# Mutational analysis of a minibinder against a VapC family toxin

The starting design is a 63-residue minibinder, two helices joined by a loop, for which no reliable placement on the target emerges. The target is a VapC family toxin from a type II toxin-antitoxin system of an uncultured Treponema species. All structures and effects on binding described here are computed, and are plausible estimates rather than measurements.

Target sequence: MVNKIYLLDTNIVSDGSKVMPSELVKEKLDLYSDFCAISSITWYELQTGIKRMSAGRKRDYLSAYVEEQVLSFFEIISYDKKCADLQSDMFAALTKNGTPLPYQDSQIAATAMANDLVLVTRNVKDFAAIQEYFPLKIENWFEA

Starting binder sequence: SDAERERRRKSRELWLQAFDVTQYLHRQLFGGGVEDGSPESRALGRERAAQLKAIRAAVQALR

Computed backbone of the complex, before any changes:
């Protein structure tokens, strides 16, 4: 069993389906794909995006990418009791300081921390308030 | 372990193959002028599915 290091959010995974993927994201995925996982929240977001599309070639292609490539290589980490305990701690701490915490972002962050993973995202600033109080590790694979 | 290093190497190679198949088929279906629903589009779809299915089976054999 390979130990996972990275929890990829939706924008990282979705980049691999584009005609012109980011070269930096591709380089990291090529090096580290065996160490990558996604959260069940990311899986939900990918599936929701596809299921909203009209039937056609684009939907079929994206379904194939997600179900044959993403699912074959990336473990899906469930949102469980540990995640909920951490999310509630984050909510209590950030609410006392008047900082809103987007629900899905907090679930992804809790999944990363509960499983000792590095969150990989384009939107590093969305998690900055969490990092002031909690040991969330973040990388942005769109930048060097 | 030696077994873990070899599994990682094989998994990375299969990842690269899957990415190449996905990128190639994406460009053929959307950049090469193949009409949606045409015999050519359906043939490319079957070819893509077969290639990815073979890669998926090989990944599953690695666990």
């Amino acid at each position: 069993m390979v130990n996972k290091i990275y929890l990829l959010d939706t924008n990282i995974v979705s980049d691999g389906s584009k005609v012109m993927p980011s070269e930096l994201v591709k380089e990291k995925l090529d090096l580290y794909s065996d160490f990558c996982a996604i959260s069940s929240i990311t899986w939900y977001e990918l599936q929701t995006g596809i299921k909203r599309m009209s039937a056609g070639r684009k939907r079929d292609y994206l379904s194939a990418y997600v179900e044959e490539q993403v699912l074959s290589f990336f473990e899906i980490i469930s949102y469980d009791k540990k995640c909920a305990d951490l999310q509630s701690d984050m909510f209590a701490a950030l609410t006392k300081n008047g900082t809103p915490l987007p629900y899905q972002d907090s679930q992804i962050a809790a999944t990363a921390m509960a499983n000792d993973l590095v969150l990989v995202t384009r939107n590093v600033k969305d998690f900055a308030a969490i990092q002031e109080y909690f040991p969330l590790k973040i990388e942005n694979w769109f930048e060097a | 372990s030696d077994a873990e290093r070899e599994r990682r190497r094989k998994s990375r190679e299969l990842w690269l193959q899957a990415f190449d198949v996905t990128q190639y088929l994406h460009r053929q279906l959307f950049g090469g002028g193949v009409e949606d629903g045409s015999p050519e589009s359906r043939a490319l779809g079957r070819e893509r599915a077969a290639q990815l299915k073979a890669i998926r089976a090989a990944v599953q054999a690695l666990r």

## Arg48Ser

The first mutant replaces Arg48, in the binder's second helix, with serine. The uncertain starting pose leaves the arginine without assignable partners. The predicted verdict is an improved binder, which becomes the current lead. Ser48 makes no stable contact with the target, so the gain may come from removing an unfavorable positive charge.

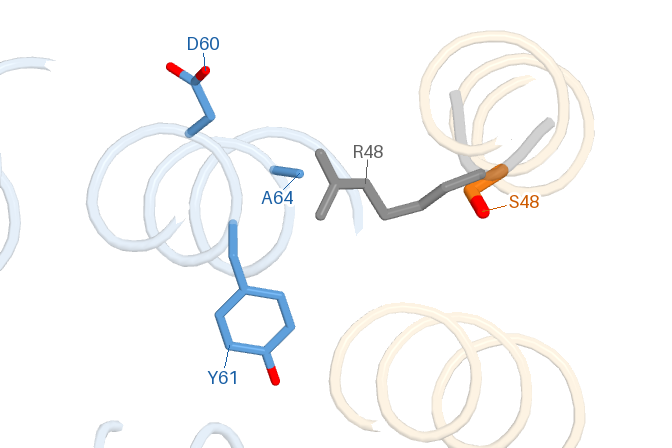
Arg48Ser near target Asp60, Tyr61 and Ala64, with the old side chain in gray, the new one in orange and target residues in blue. Here and below, any dashes link polar atoms that lie close in one sampled model; only those that persist from model to model count as bonds in the text.

## Phe30His and Val59Ile

Phe30His alters a first-helix ring lying against target Arg57, Lys58 and Tyr61, while Val59Ile enlarges a second-helix residue touching target Phe73. Against the current lead, the pair is computed to be worse and is dropped. The binder loses its defined pose. Histidine may be too polar to replace the phenyl ring, or isoleucine may crowd its neighbor.

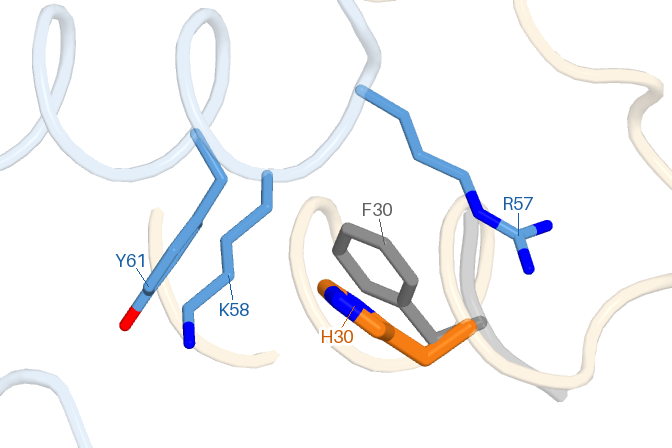
Phe30His beside target Arg57, Lys58 and Tyr61.

## Arg12Trp

Binder Arg12, in the first helix, rests against target Asp30. With Arg12Trp included, the binder is expected to underperform the current lead, so arginine stays. The mutant cannot be placed reliably, perhaps because a rigid, neutral indole suits this acidic spot less than a flexible cation does.

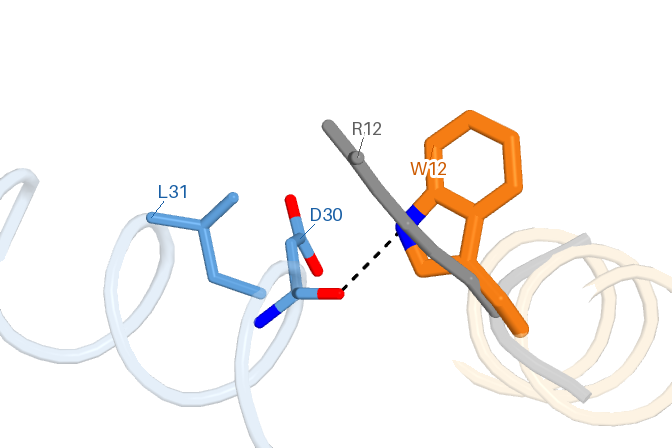
Arg12Trp with target Asp30 and Leu31.

## Arg7Trp

Earlier in the same helix, binder Arg7 touches target Val2 and forms a salt bridge with target Asp34. The predicted verdict on Arg7Trp is an equivalent binder, and the lead is unchanged. Tryptophan lies against both residues, so added packing may offset the lost charge pair.

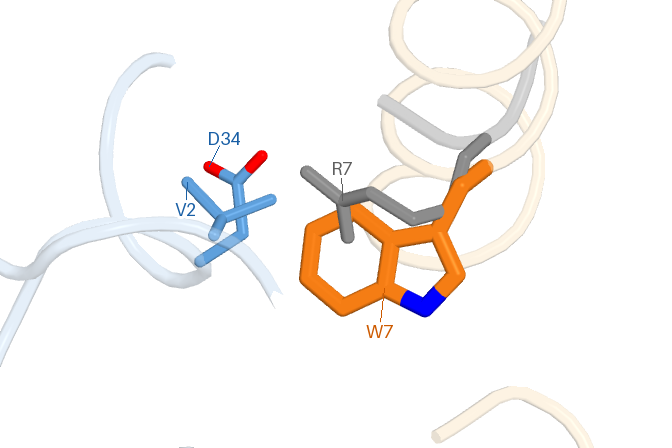
Arg7Trp next to target Val2 and Asp34.

## His26Val

Binder His26, late in the first helix, contacts target Val19 and Tyr61. Relative to the current lead, His26Val is computed to be better and is carried forward. Valine keeps both partners and adds target Lys18. Elsewhere, binder Asp36 gains a salt bridge with target Arg57, while binder Thr22 parts from target Gln69. The benefit could reflect this resettling as much as the valine's own packing.

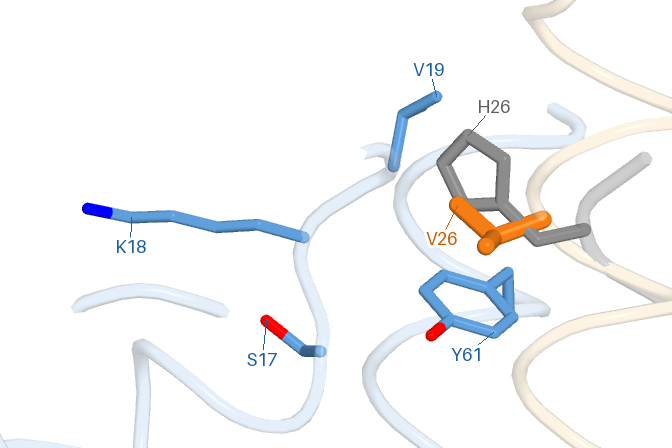
His26Val among target Ser17, Lys18, Val19 and Tyr61.

## Arg12Tyr and Gln23Phe

Two polar residues of the first helix become aromatic. Binder Arg12 hydrogen-bonds to the backbone of target Asp30, and binder Gln23 to that of target Lys18 while touching target Pro21. As long as both mutations are present, the binder is expected to fall far short of the current lead, and neither is kept. No dependable pose remains. Phenylalanine cannot reproduce the glutamine's hydrogen bond and tyrosine lacks the arginine's charge, so either could contribute.

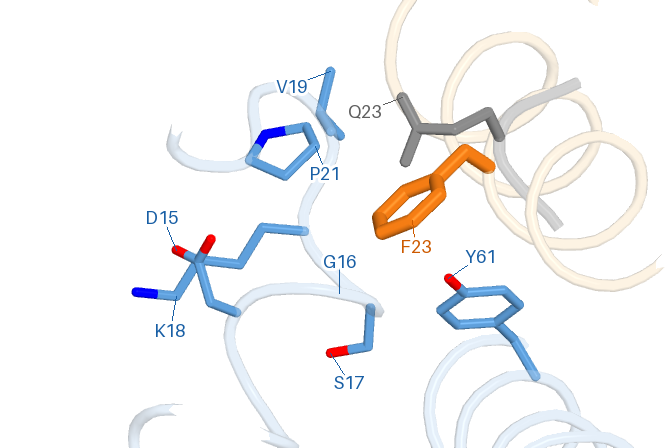
Gln23Phe, overlaid on the earlier design's pose, with target residues including Lys18, Val19 and Pro21.

## Leu25Phe

Binder Leu25, in the first helix, leans on target Tyr61. For Leu25Phe, the modelled verdict is an equivalent binder, and the lead stands. The new ring finds no lasting partner, but binder Thr22 and Leu29 now reach target Tyr61, which may compensate.

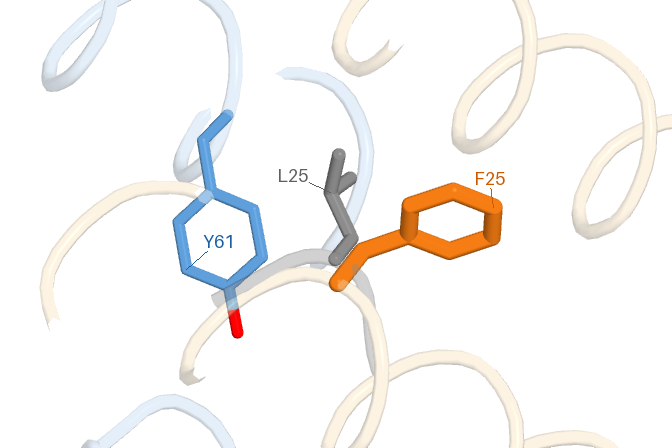
Leu25Phe and target Tyr61.

## Arg7Lys and Leu29Lys

Lysine enters toward both ends of the first helix. Binder Arg7 pairs with target Asp34, and binder Leu29 meets target Arg57 through packing and a backbone hydrogen bond. Compared with the current lead, the mutant is computed to be far worse and is discarded. Its position on the target becomes uncertain. Repulsion between binder Lys29 and target Arg57 is a plausible cause, although that mutation is not tested alone.

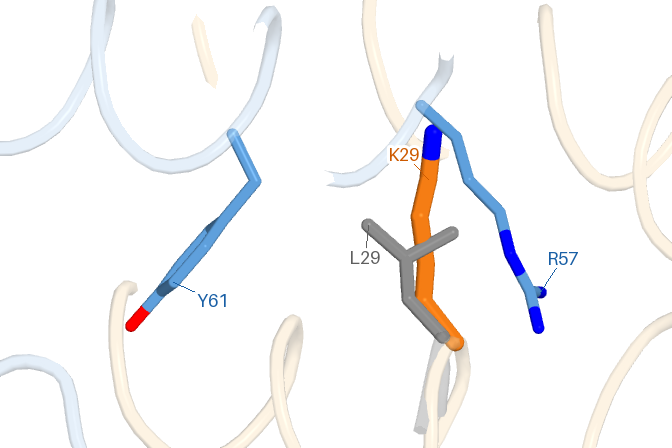
Leu29Lys near target Arg57 and Tyr61.

## Val34Asp

Val34, in the binder's loop, only grazes target Arg57. With Val34Asp in place, the binder is expected to trail the current lead, so valine is retained. The aspartate makes no persistent contact, despite having a charge that could suit the arginine. Binder Thr22 gains contact with target Tyr61, and binder Arg56 with target Glu68, but these changes do not explain the decline.

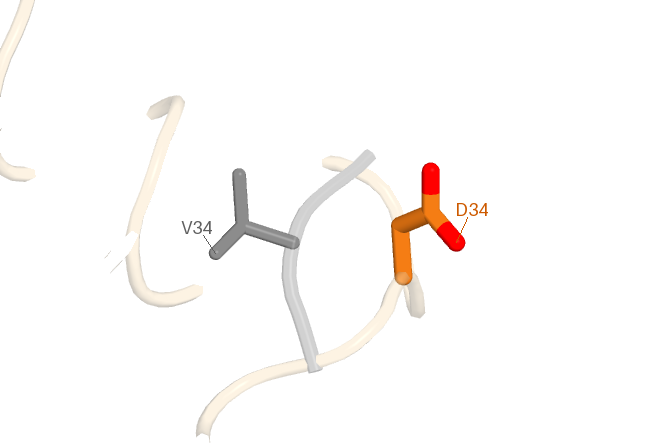
Val34Asp, with the old binder overlaid on the new pose and no target residue near enough to draw.

## Leu14Thr and Phe30Trp

Both mutations affect hydrophobic residues of the first helix: binder Leu14 sits against target Phe73, and binder Phe30 against target Arg57, Lys58 and Tyr61. The predicted verdict is a severely impaired binder, which is set aside. It has no well-defined pose. Threonine offers less nonpolar surface and favors helices less than leucine, while tryptophan may be too large for its site; their effects cannot be separated.

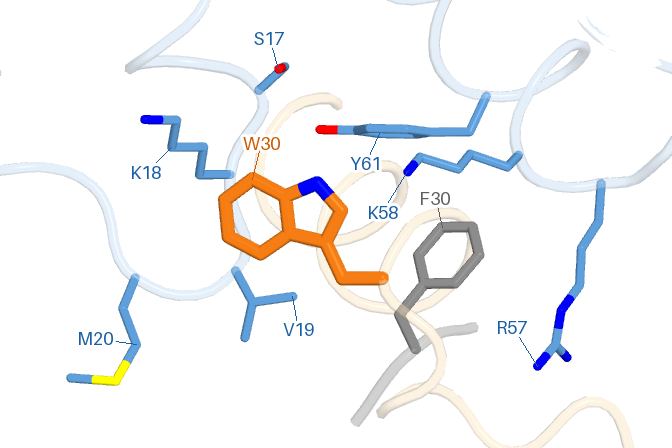
Phe30Trp, superimposed on the earlier design's pose, with target residues including Val19, Arg57, Lys58 and Tyr61.

## Ala18Pro and Leu29Arg

Binder Ala18, midway along the first helix, touches target Gln69 and Phe73, while binder Leu29 adjoins target Arg57. Against the current lead, Ala18Pro with Leu29Arg is computed to be far worse and is not adopted. The complex has no reliable arrangement. Proline probably distorts the helix, and the new arginine may repel target Arg57; either might suffice.

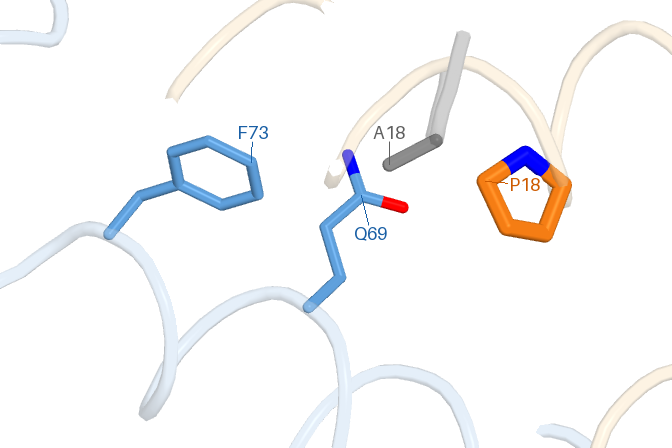
Ala18Pro, laid onto the earlier design's pose, beside target Gln69 and Phe73.

## Ser48Tyr

Binder Ser48 still has no regular partner on the target. As long as Ser48Tyr is included, the binder is predicted to outbind the current lead, and this mutant takes its place. Tyrosine reaches from the second helix to target Tyr61 and Ala64. Binder Thr22 also gains contact with target Tyr61, though binder Arg63 loses a hydrogen bond to the backbone of target Ser72. The neutral ring probably covers nonpolar surface that serine cannot reach and arginine suits poorly.

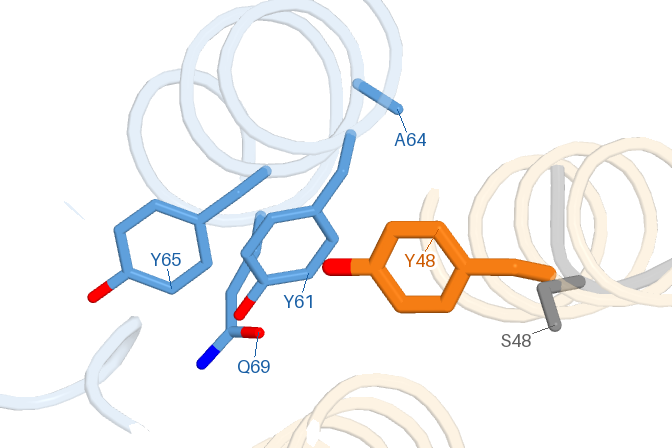
Ser48Tyr with target Tyr61, Ala64, Tyr65 and Gln69.

## Ser11Arg and Val26His

In the first helix, Ser11Arg replaces a serine hydrogen-bonded to target Asp34, and Val26His restores histidine where valine touches target Lys18, Val19 and Tyr61. The predicted verdict is a greatly improved binder, and both mutations are carried forward.

Binder Arg11 lies along target Asp34 and Phe73 and hydrogen-bonds to the latter's backbone, despite the like charge of target Lys4 nearby. Binder His26 keeps contact with target Val19 and Tyr61. The arginine's longer reach is an attractive explanation, since valine was earlier preferred at position 26, but the background has changed and neither mutation is isolated here.

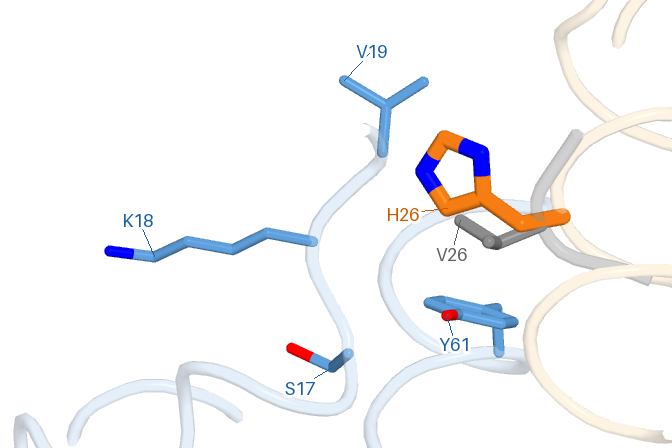
Val26His among target Ser17, Lys18, Val19 and Tyr61.

## Trp15Gln and Leu25His

Two first-helix residues become more polar. Binder Trp15 covers target Leu29, Asp30, Ser33, Phe73 and Phe74 and hydrogen-bonds to that aspartate, whereas binder Leu25 now has no consistent contact. Relative to the current lead, the pair is computed to be better and is adopted.

Binder Gln15 hydrogen-bonds to target Ser33 and the backbone of target Leu29 while still touching target Phe73; binder His25 remains unengaged. Binder Arg8 and Arg12 gain salt bridges with target Asp34 and Asp30, respectively. A slimmer residue at position 15 may let the helix settle against these acids, though a contribution from position 25 cannot be excluded.

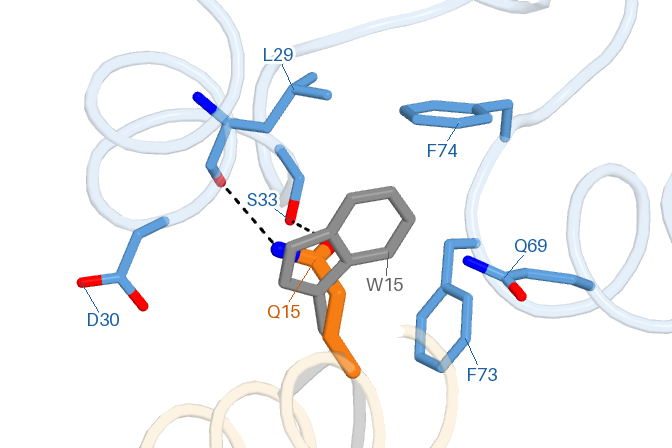
Trp15Gln with target Leu29, Asp30, Ser33, Gln69, Phe73 and Phe74.

## Gln15Met

Gln15Met removes the binder amide that bonds to target Leu29 and Ser33, beside target Phe73. With this mutation, the binder is expected to track the current lead closely, and glutamine stays. Methionine nestles against target Leu29, Ser33, Phe73 and Phe74. Packing apparently substitutes for hydrogen bonding, suggesting that size and flexibility matter more here than polarity.

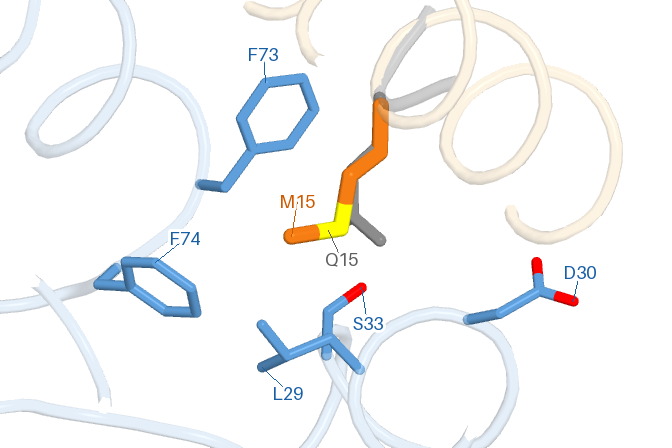
Gln15Met beside target Leu29, Asp30, Ser33, Phe73 and Phe74.

## His26Tyr and Leu29Ala

Binder His26 contacts target Val19 and Tyr61, while binder Leu29 touches the same tyrosine and makes a backbone hydrogen bond to target Arg57. Compared with the current lead, His26Tyr with Leu29Ala is computed to be worse and is dropped. Binder Tyr26 exchanges target Val19 for Ser17 and bonds to the backbone of target Tyr61. Alanine preserves the leucine's partners, but binder Asp36 loses its hydrogen bond to the backbone of target Arg57. The larger ring may shift the neighboring loop, or alanine may bury too little surface.

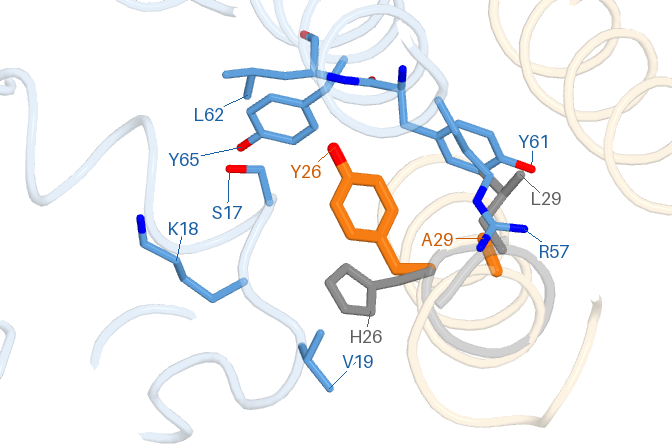
His26Tyr and Leu29Ala with target residues including Ser17, Val19, Arg57 and Tyr61.

## Phe19Tyr

Binder Phe19, in the first helix, rests on target Pro21 and Lys26. The predicted verdict on Phe19Tyr is an equivalent binder, leaving the lead unchanged. Tyrosine keeps target Lys26 and trades target Pro21 for Gly16, while binder Ile55 parts from target Phe73. The site seems to accommodate the hydroxyl without benefiting from it.

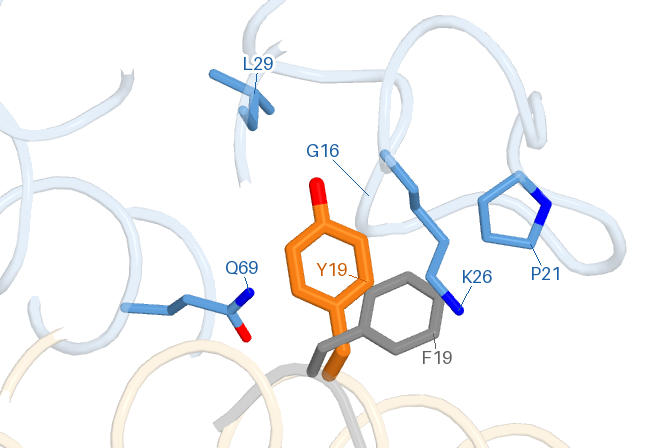
Phe19Tyr near target Gly16, Pro21, Lys26, Leu29 and Gln69.

## The final design: Ser11Arg, Trp15Gln, Leu25His and Arg48Tyr

The best design overall carries these four mutations, with position 26 back at its original histidine. It has a confidently modelled interface and is predicted to bind far better than the starting design.

Final binder sequence: SDAERERRRKRRELQLQAFDVTQYHHRQLFGGGVEDGSPESRALGREYAAQLKAIRAAVQALR

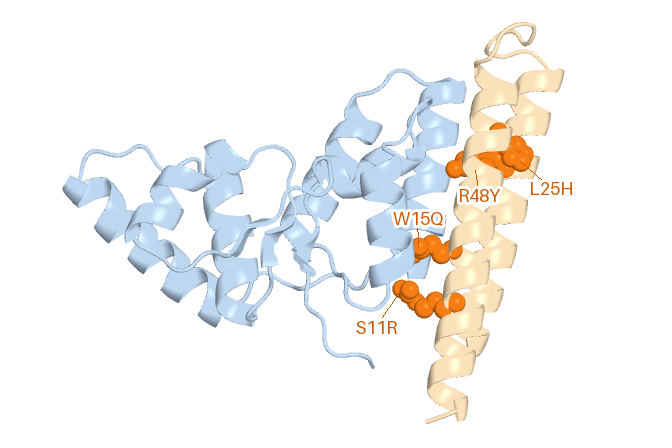
The final complex, with the target in pale blue, the binder in pale orange and side chains that differ from the start as orange spheres.

## What the target asks of a binder

The predictions favor a first helix that presents arginines at positions 8, 11 and 12 to target Asp30 and Asp34, followed by a slender, flexible glutamine or methionine at 15. Target Phe73 is best surrounded by nonpolar residues, here binder Leu14, Ala18, Ile55 and Val59. Target Tyr61 gathers a second cluster from binder Thr22, His26, Leu29, Phe30 and Tyr48, with tyrosine preferred at 48 over both serine and arginine. Polar contacts complete the interface: binder Gln23 bonds to the backbone of target Lys18, loop residues Val34 and Asp36 to target Arg57, and binder Arg56 pairs with target Glu68.

Binder positions 7, 19 and 25 tolerate the aromatic replacements tried singly, without predicted gain. The predictions disfavor tryptophan at 12 and aspartate at 34. With less certainty, because the evidence comes from paired mutations, they also argue against proline within the first helix, positive charge at 29 beside target Arg57, a larger ring at 26, and replacing binder Leu14, Gln23 or Phe30.